# Nanobody swaps against a Streptomyces DUF1330 protein

The target is a DUF1330 domain-containing protein from Streptomyces sp. GMY02.

Target sequence: MNAYVIAESRILDSESGALARYVEIALPSISRYDGRVIASGGSPEVAEGHWEPDVTFAVVEFPAMDRAREWYHSGEYAGALEIARTEMNRCLVFSEGYPANI

Starting nanobody (VHH) sequence: QVQLQESGGGLVEAGGSLRLSCLGSGLTLSNYLVGWFRQAPGKEREFVASIRPYTGKTNYADSVKGRFTISRDNAKNTVYLQMSSLKPEDTAVYYCAGFLSVLSLVWGQGTQVTVSS

The two are predicted to dock like this:
């Protein structure tokens, strides 16, 4: 069963150079754990309700929940995680996939 | 296709001024965090300045505060870096970057700035 990492992030008022370093660490770490970025939007189109203008989101697919957890706690992601803790106000969750045959 | 294209680089004497431009194609730059970075020969790429989406709030590296100004012209879909009081240590390739999301960073090709004494 595929697993999904879903995150919404507000980038804090800090040096954007740290955010470039975040991406440079995070993307290879995702690939190392067989993850795939399936959605990553800066300004989603709001069809209904309210979305804060400077909140972004990402959806990353992993082949299993345990693999997603291994990635999140990995040495390969650790530098990016530290940047996220200082440069973002983020909610990041793991969710099981919806079975394709339902 | 999303692209960023820098222009305005060149050779300038110390103390001079230069304005760099970052033109966006396939995206509305005012919706994204946009930054300028630079890389001198043999050095790591470093942050120079940024402008936040919507509010236009700016941030600067200490080494350029008071000398460089980042701004945005939404009608032209362009972000600028006005550089003044240029020093030889400002010599670098300058890159524009768009932070499309926390996992998506688009770079321009870069424009060379050379400051002679």
């Amino acid at each position: 069963m595929n697993a999904y990492v879903i995150a919404e992030s507000r980038i804090l008022d800090s040096e954007s150079g740290a955010l470039a370093r975040y991406v440079e660490i995070a993307l290879p770490s995702i690939s190392r754990y067989d993850g795939r970025v399936i959605a990553s939007g800066g300004s989603p189109e709001v069809a209904e309700g309210h979305w804060e203008p400077d909140v972004t989101f990402a959806v990353v697919e992993f082949p299993a929940m345990d693999r997603a957890r291994e990635w999140y706690h990995s040495g390969e992601y650790a530098g990016a995680l530290e940047i996220a803790r200082t440069e973002m106000n983020r909610c990041l969750v793991f969710s099981e996939g919806y079975p394709a045959n339902i | 296709q999303v692209q960023l294209q820098e222009s305005g680089g060149g050779l300038v004497e110390a103390g001079g001024s230069l304005r760099l431009s970052c033109l966006g194609s396939g995206l509305t730059l005012s919706n994204y965090l946009v930054g300028w970075f630079r890389q001198a020969p043999g050095k790591e790429r470093e942050f120079v300045a940024s402008i936040r989406p919507y509010t236009g709030k700016t941030n600067y590296a200490d080494s350029v505060k008071g000398r460089f100004t980042i701004s945005r012209d939404n009608a032209k879909n362009t972000v600028y870096l006005q550089m003044s009081s240029l020093k030889p240590e400002d010599t670098a390739v300058y890159y524009c970057a768009g932070f499309l999301s926390v996992l998506s960073l688009v770079w321009g090709q870069g424009t060379q700035v050379t400051v002679s004494s």

The site on the target spans a helix (L19, A20, Y22, V23, E24, L27), neighbouring strands (I11, V37, A58, M88), loops at L12–G17 and S40–S43, and the acidic D54. Numbering is sequential along each chain, without an antibody numbering scheme.

All structures and outcomes here are computed, not measured, and each effect comes from comparing predicted interfaces. Every variant is built on the working design, the best so far, and compared with it.

## 1. G35N

The nanobody's G35, in CDR1, has no consistent contact with the target. With asparagine there, the modelled interface improves, and the variant becomes the working design.

N35 only grazes target G17, but nanobody L33 now packs against target I11, and framework R45 forms a salt bridge with target E24. The benefit is probably indirect, perhaps a change in how the nanobody sits.

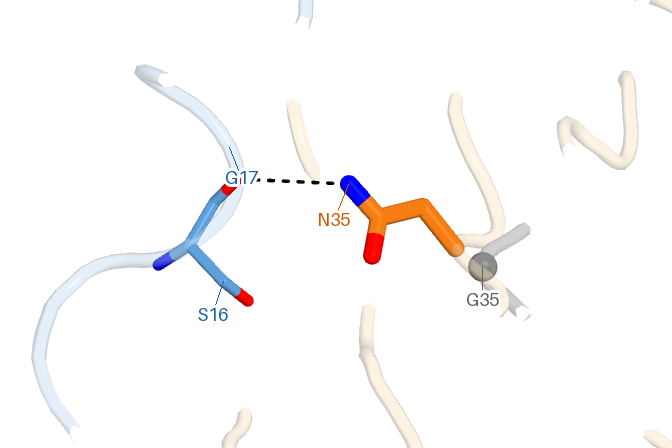
G35N beside target S16 and G17, with the old side chain in gray, the new one in orange and target residues in blue. The close-ups each come from a single predicted structure, whose polar contacts are dashed; the text counts only contacts that most of the models share.

## 2. L103I

L103, in the nanobody's CDR3, lies against hydrophobic target residues L27, I30, V37 and A58. Swapping it for isoleucine is predicted to diminish binding, so leucine stays.

I103 keeps target V37 and A58 but trades L27 and I30 for Y22, and nanobody L33, R52 and K57 also lose contacts. Isoleucine branches closer to the backbone, which may fit this pocket less well despite its similar size.

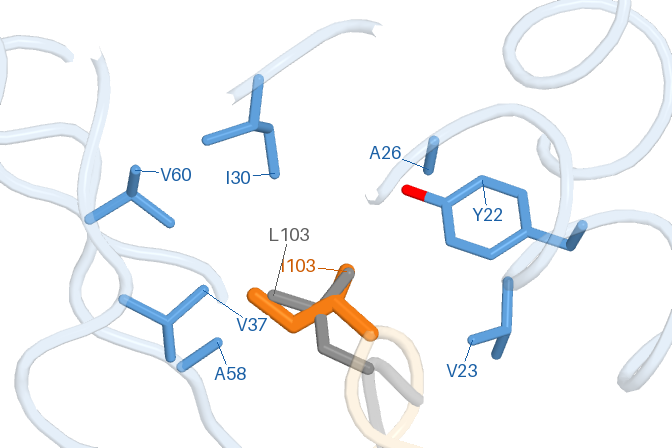
L103I among target Y22, I30, V37 and A58.

## 3. Y54N

The nanobody's Y54, in CDR2, hydrogen-bonds to target S43 and rests on target P53 and D54. Asparagine leaves the prediction essentially unchanged, and the working design keeps tyrosine.

N54 hydrogen-bonds to target D54, while nanobody R52 loses its salt bridge to that residue. The aromatic ring appears dispensable when a polar contact replaces it.

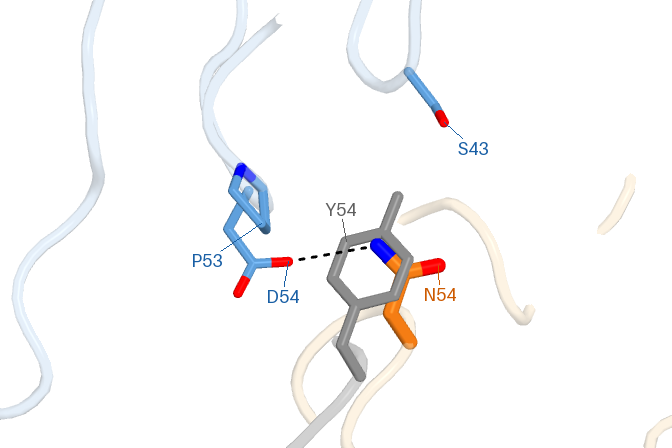
Y54N with target S43, P53 and D54.

## 4. R52T

R52, in the nanobody's CDR2, hydrogen-bonds to the backbone of target I11 and L12 and pairs with target D54. With threonine in its place, the modelled interface deteriorates sharply, and the swap is dropped.

No reliable pose emerges. Threonine is short and neutral, so it presumably cannot supply arginine's reach to the backbone or its charge beside an acidic surface.

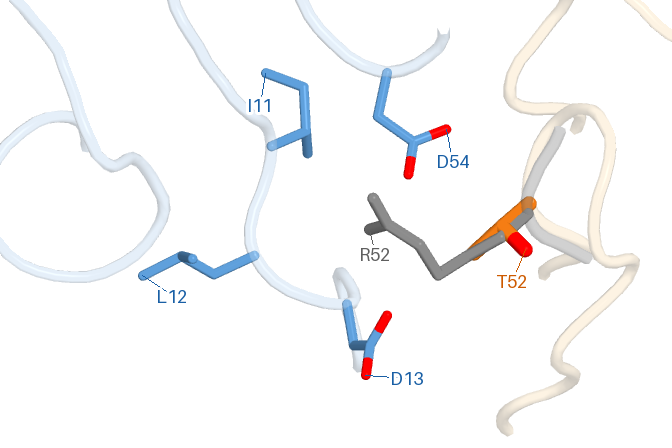
R52T near target I11, L12, D13 and D54.

## 5. N35T

The nanobody's N35 makes only glancing contact with target G17. The threonine variant comes out behind in the prediction, and asparagine remains.

T35 has no persistent target contact, and nanobody L33, R52 and Y54 lose contacts with target I11, L12 and P53, respectively. Asparagine may support its neighbours in a way that neither glycine nor threonine does, though the contacts do not show how.

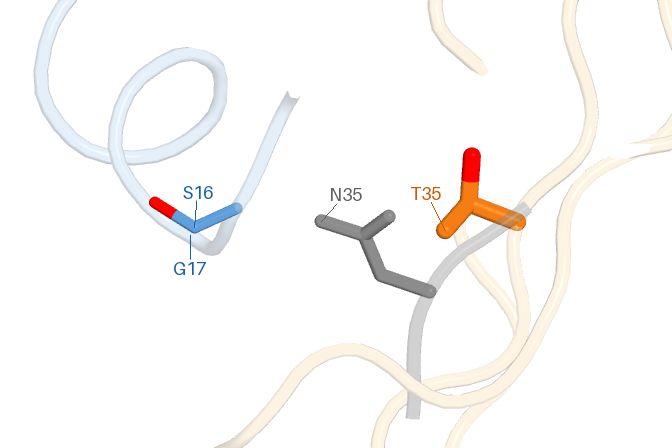
N35T beside target S16 and G17.

## 6. L103E

Glutamate replaces the nanobody's L103, which packs against target L27, I30, V37 and A58. The modelled interaction gets much weaker, and the variant is set aside.

The complex cannot be placed with confidence. Burying a carboxylate among nonpolar side chains would mean shedding its water with little in return, a likely reason for the drop.

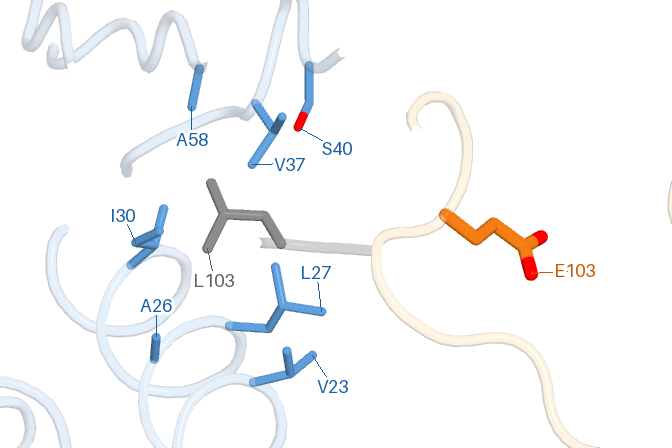
L103E, laid onto the earlier design's pose, among target L27, I30, V37 and A58.

## 7. V102N

V102, in the nanobody's CDR3, sits against target I11 and M88. Asparagine here is predicted to diminish binding greatly, so valine is retained.

This variant also lacks a dependable pose. An amide needs hydrogen-bond partners, and these hydrophobic target side chains probably leave it unsatisfied.

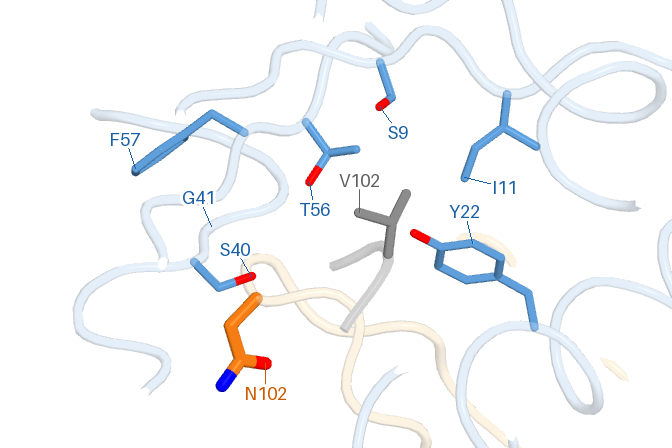
V102N, laid onto the earlier design's pose, near target S9, I11 and Y22.

## 8. Y32L, Y54R, F99H and V102P

In the nanobody, Y32 of CDR1 has no regular target contact, and Y54 meets target S43, P53 and D54. In CDR3, F99 packs against target L19 and A20, and V102 against target I11 and M88. Together the swaps are predicted to boost binding, and all four enter the working design.

P102 keeps valine's partners and adds target S9 and Y22. R54 forms a salt bridge with target D54 as nanobody R52 gives up its own. H99 retains target L19, while L32 makes no steady contact. Nearby, nanobody S101 gains a hydrogen bond to the backbone of target S40, although nanobody L33 leaves target I11.

Proline may stiffen CDR3 while preserving nonpolar packing, and arginine suits an acidic neighbour, but no single swap can be credited.

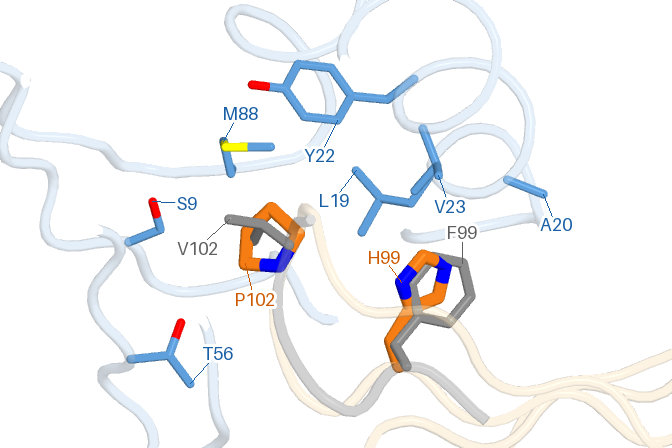
V102P and F99H with target S9, L19, A20, Y22 and M88.

## 9. S101D

The nanobody's S101, in CDR3, hydrogen-bonds to target S40, including its backbone, and packs against target T56. With aspartate, the modelled interaction gets weaker, and serine stays.

D101 still bonds to target S40 and picks up the backbone of target G41 and G42. However, both position 101 and nanobody S104 lose their bonds to the S40 backbone. Serine's hydroxyl can donate a hydrogen bond and a carboxylate cannot, so the new bonds may not repay the disruption and the cost of burying charge.

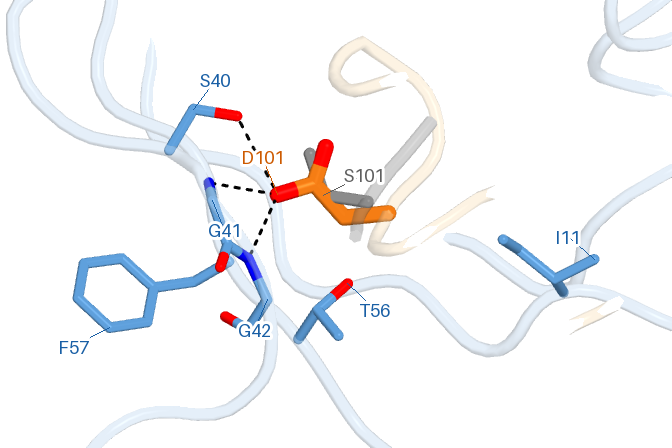
S101D beside target S40, G41, G42 and T56.

## 10. N31R, L32Y, R54Y and H99L

The nanobody's CDR1 residues N31 and L32 have no lasting target contacts, R54 pairs with target D54, and H99 rests on target L19. This combination comes out far behind in the prediction and is not kept.

There is no trustworthy pose to inspect. Both tyrosines were tolerated in earlier designs, so R31, L99 or the combination itself may be responsible.

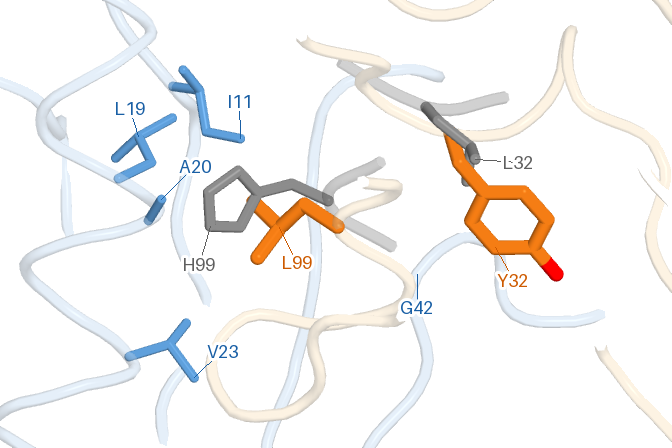
H99L and L32Y with target I11, L19, A20, V23 and G42.

## 11. K57L

K57, in the nanobody's CDR2, lightly brushes target D13. The modelled interface deteriorates with leucine, and lysine is retained.

L57 finds no steady partner, though nanobody N59 gains a hydrogen bond to target S16. Lysine forms a salt bridge with target D13 in the starting design, and its charge probably helps even when direct contact is slight.

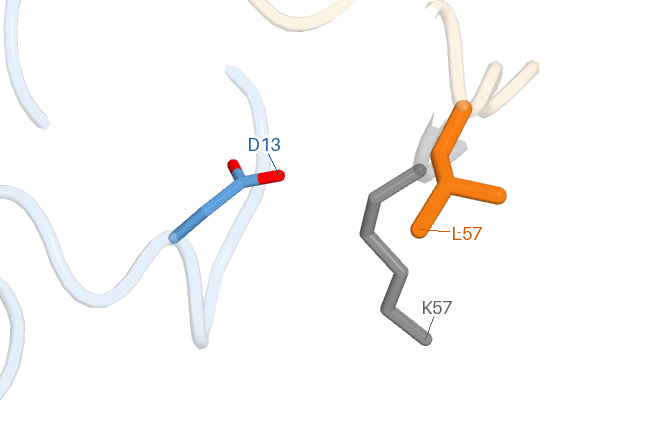
K57L beside target D13.

## 12. L33M, R54K, S104Y and L105I

The nanobody's L33 packs against target E15, and R54 pairs with target D54. In CDR3, S104 hydrogen-bonds to target S40 and L105 lies on target A20. The swaps are predicted to diminish binding substantially, and none is adopted.

M33 shifts to target L19, and I105 touches target A20 and V23. K54 and Y104 make only marginal contact with target D54 and S40, respectively, and nanobody S101 and P102 lose some packing. The missing salt bridge and hydrogen bonds are plausible causes, but the effects cannot be separated.

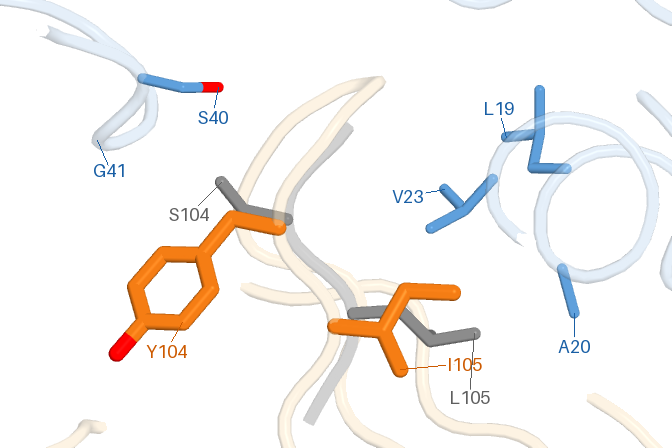
L105I and S104Y with target L19, A20, V23, S40 and G41.

## 13. R52V, N59G, L103H and S104T

In the nanobody's CDR2, R52 engages target I11 and D13, and N59 hydrogen-bonds to the backbone of target D13 and E15. In CDR3, L103 packs against target Y22, L27 and I30, and S104 bonds to target S40. The modelled interaction gets far weaker, leaving the working design as it is.

The prediction settles on no convincing pose. Losing R52 and putting a polar residue at 103 both echo earlier costly single swaps, though neither is isolated here.

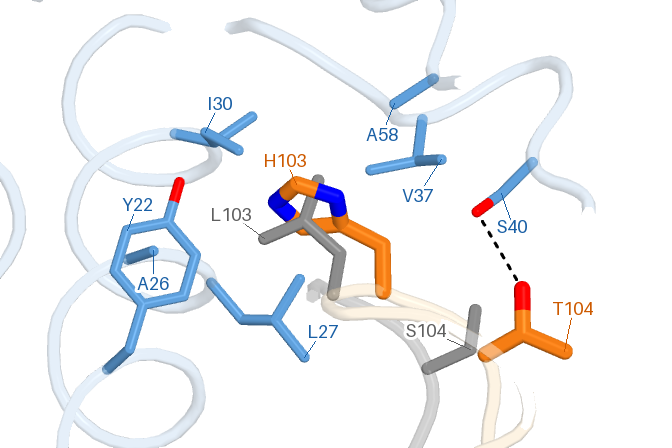
L103H and S104T near target Y22, L27, I30 and S40.

## 14. L33A, S50A, R54Q and L100I

Nanobody L33 packs against target E15, which S50 in CDR2 only skims. R54 pairs with target D54, and L100 in CDR3 lightly touches target G41, G42 and T56. The modelled interface deteriorates markedly, and the set is discarded.

The pose is too uncertain to assign new contacts. Reduced packing at 33 and lost charge at 54 could contribute, but the cause is unresolved.

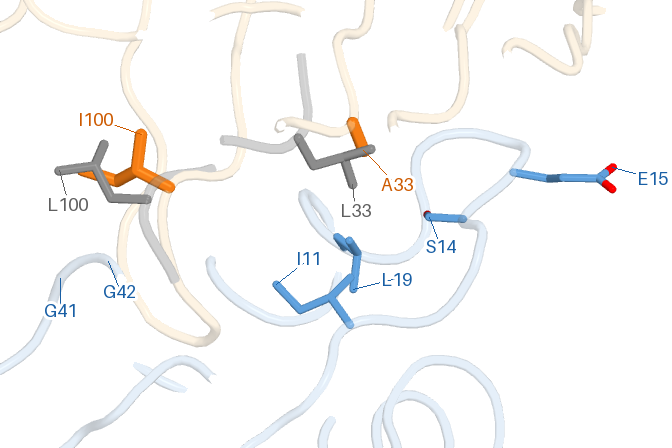
L100I and L33A with target I11, E15, G41 and G42.

## 15. L33K, H99V, S101Q and S104I

The nanobody's L33 and H99 rest on target E15 and L19, respectively, while S101 and S104 both hydrogen-bond to target S40. This variant falls well behind in the prediction and is not carried forward.

No credible pose is found. Larger replacements for both serines could disrupt the close fit around target S40, although the other swaps may share responsibility.

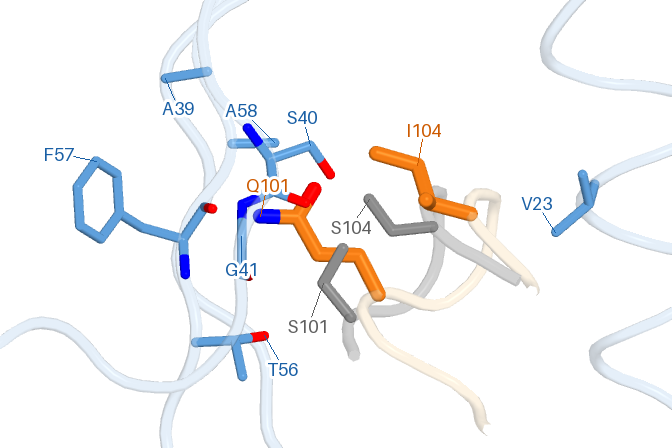
S101Q and S104I, laid onto the earlier design's pose, near target S40, G41 and T56.

## 16. N59L

The nanobody's N59 hydrogen-bonds to the backbone of target D13 and E15. Leucine here is predicted to boost binding, and it joins the working design.

L59 packs against target S16. Nanobody R52 gains packing on target I11 and regains its bond to the backbone of target L12, and nanobody L100 settles against target G41. Meanwhile, nanobody P102 loses target S9 and Y22, and S104 loses a bond to target S40. Exchanging hydrogen bonds for packing may let CDR2 sit more favorably against this loop.

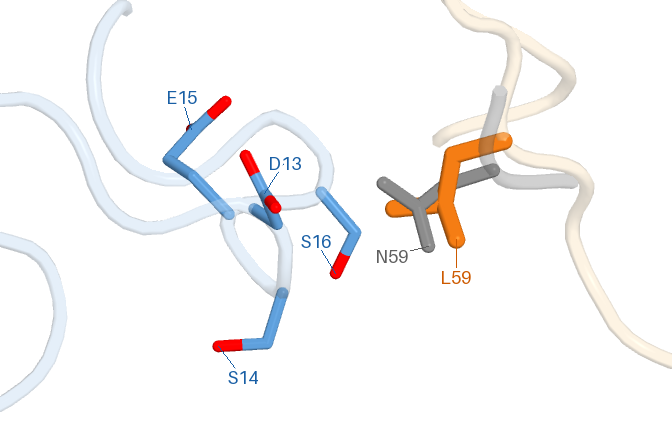
N59L beside target D13, S14, E15 and S16.

## The best design and what the target favors

The best design carries Y32L, G35N, Y54R, N59L, F99H and V102P. It comes out far ahead of the start in the prediction, with a confidently modelled interface.

Final sequence: QVQLQESGGGLVEAGGSLRLSCLGSGLTLSNLLVNWFRQAPGKEREFVASIRPRTGKTLYADSVKGRFTISRDNAKNTVYLQMSSLKPEDTAVYYCAGHLSPLSLVWGQGTQVTVSS

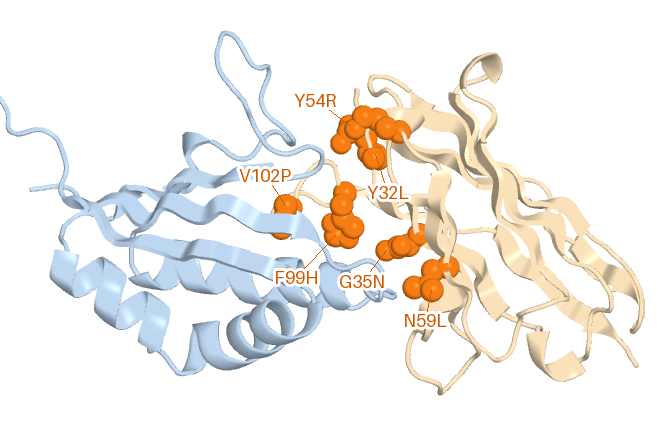
The whole final complex, with the target in pale blue, the nanobody in pale orange and side chains that differ from the start as orange spheres.

The predictions favor a nonpolar CDR3 tip: proline or valine at nanobody position 102 against target I11 and M88, and leucine at 103 against target Y22 and L27. Beside it, serine is preferred at 101 for hydrogen bonding to target S40, and keeping S104 is prudent, though it was changed only in combinations. Nanobody F37, H99, L105 and W107 cover the target helix around L19, A20 and V23.

Along the target's acidic loops, the predictions favor positive charge. Nanobody R52 reaches the backbone of target I11 and L12 and, like K57, pairs with target D13. Nanobody R54 meets target D54, though its separate contribution is unknown, and framework R45 meets target E24. Leucine is favored at 59, against target S16, and asparagine at 35, apparently for indirect support.

The swaps to avoid, by these predictions, are those that remove charge at 52 or 57, put aspartate at 101, or bring polar side chains into 102 and 103. At 103, even isoleucine is a poorer modelled fit than leucine.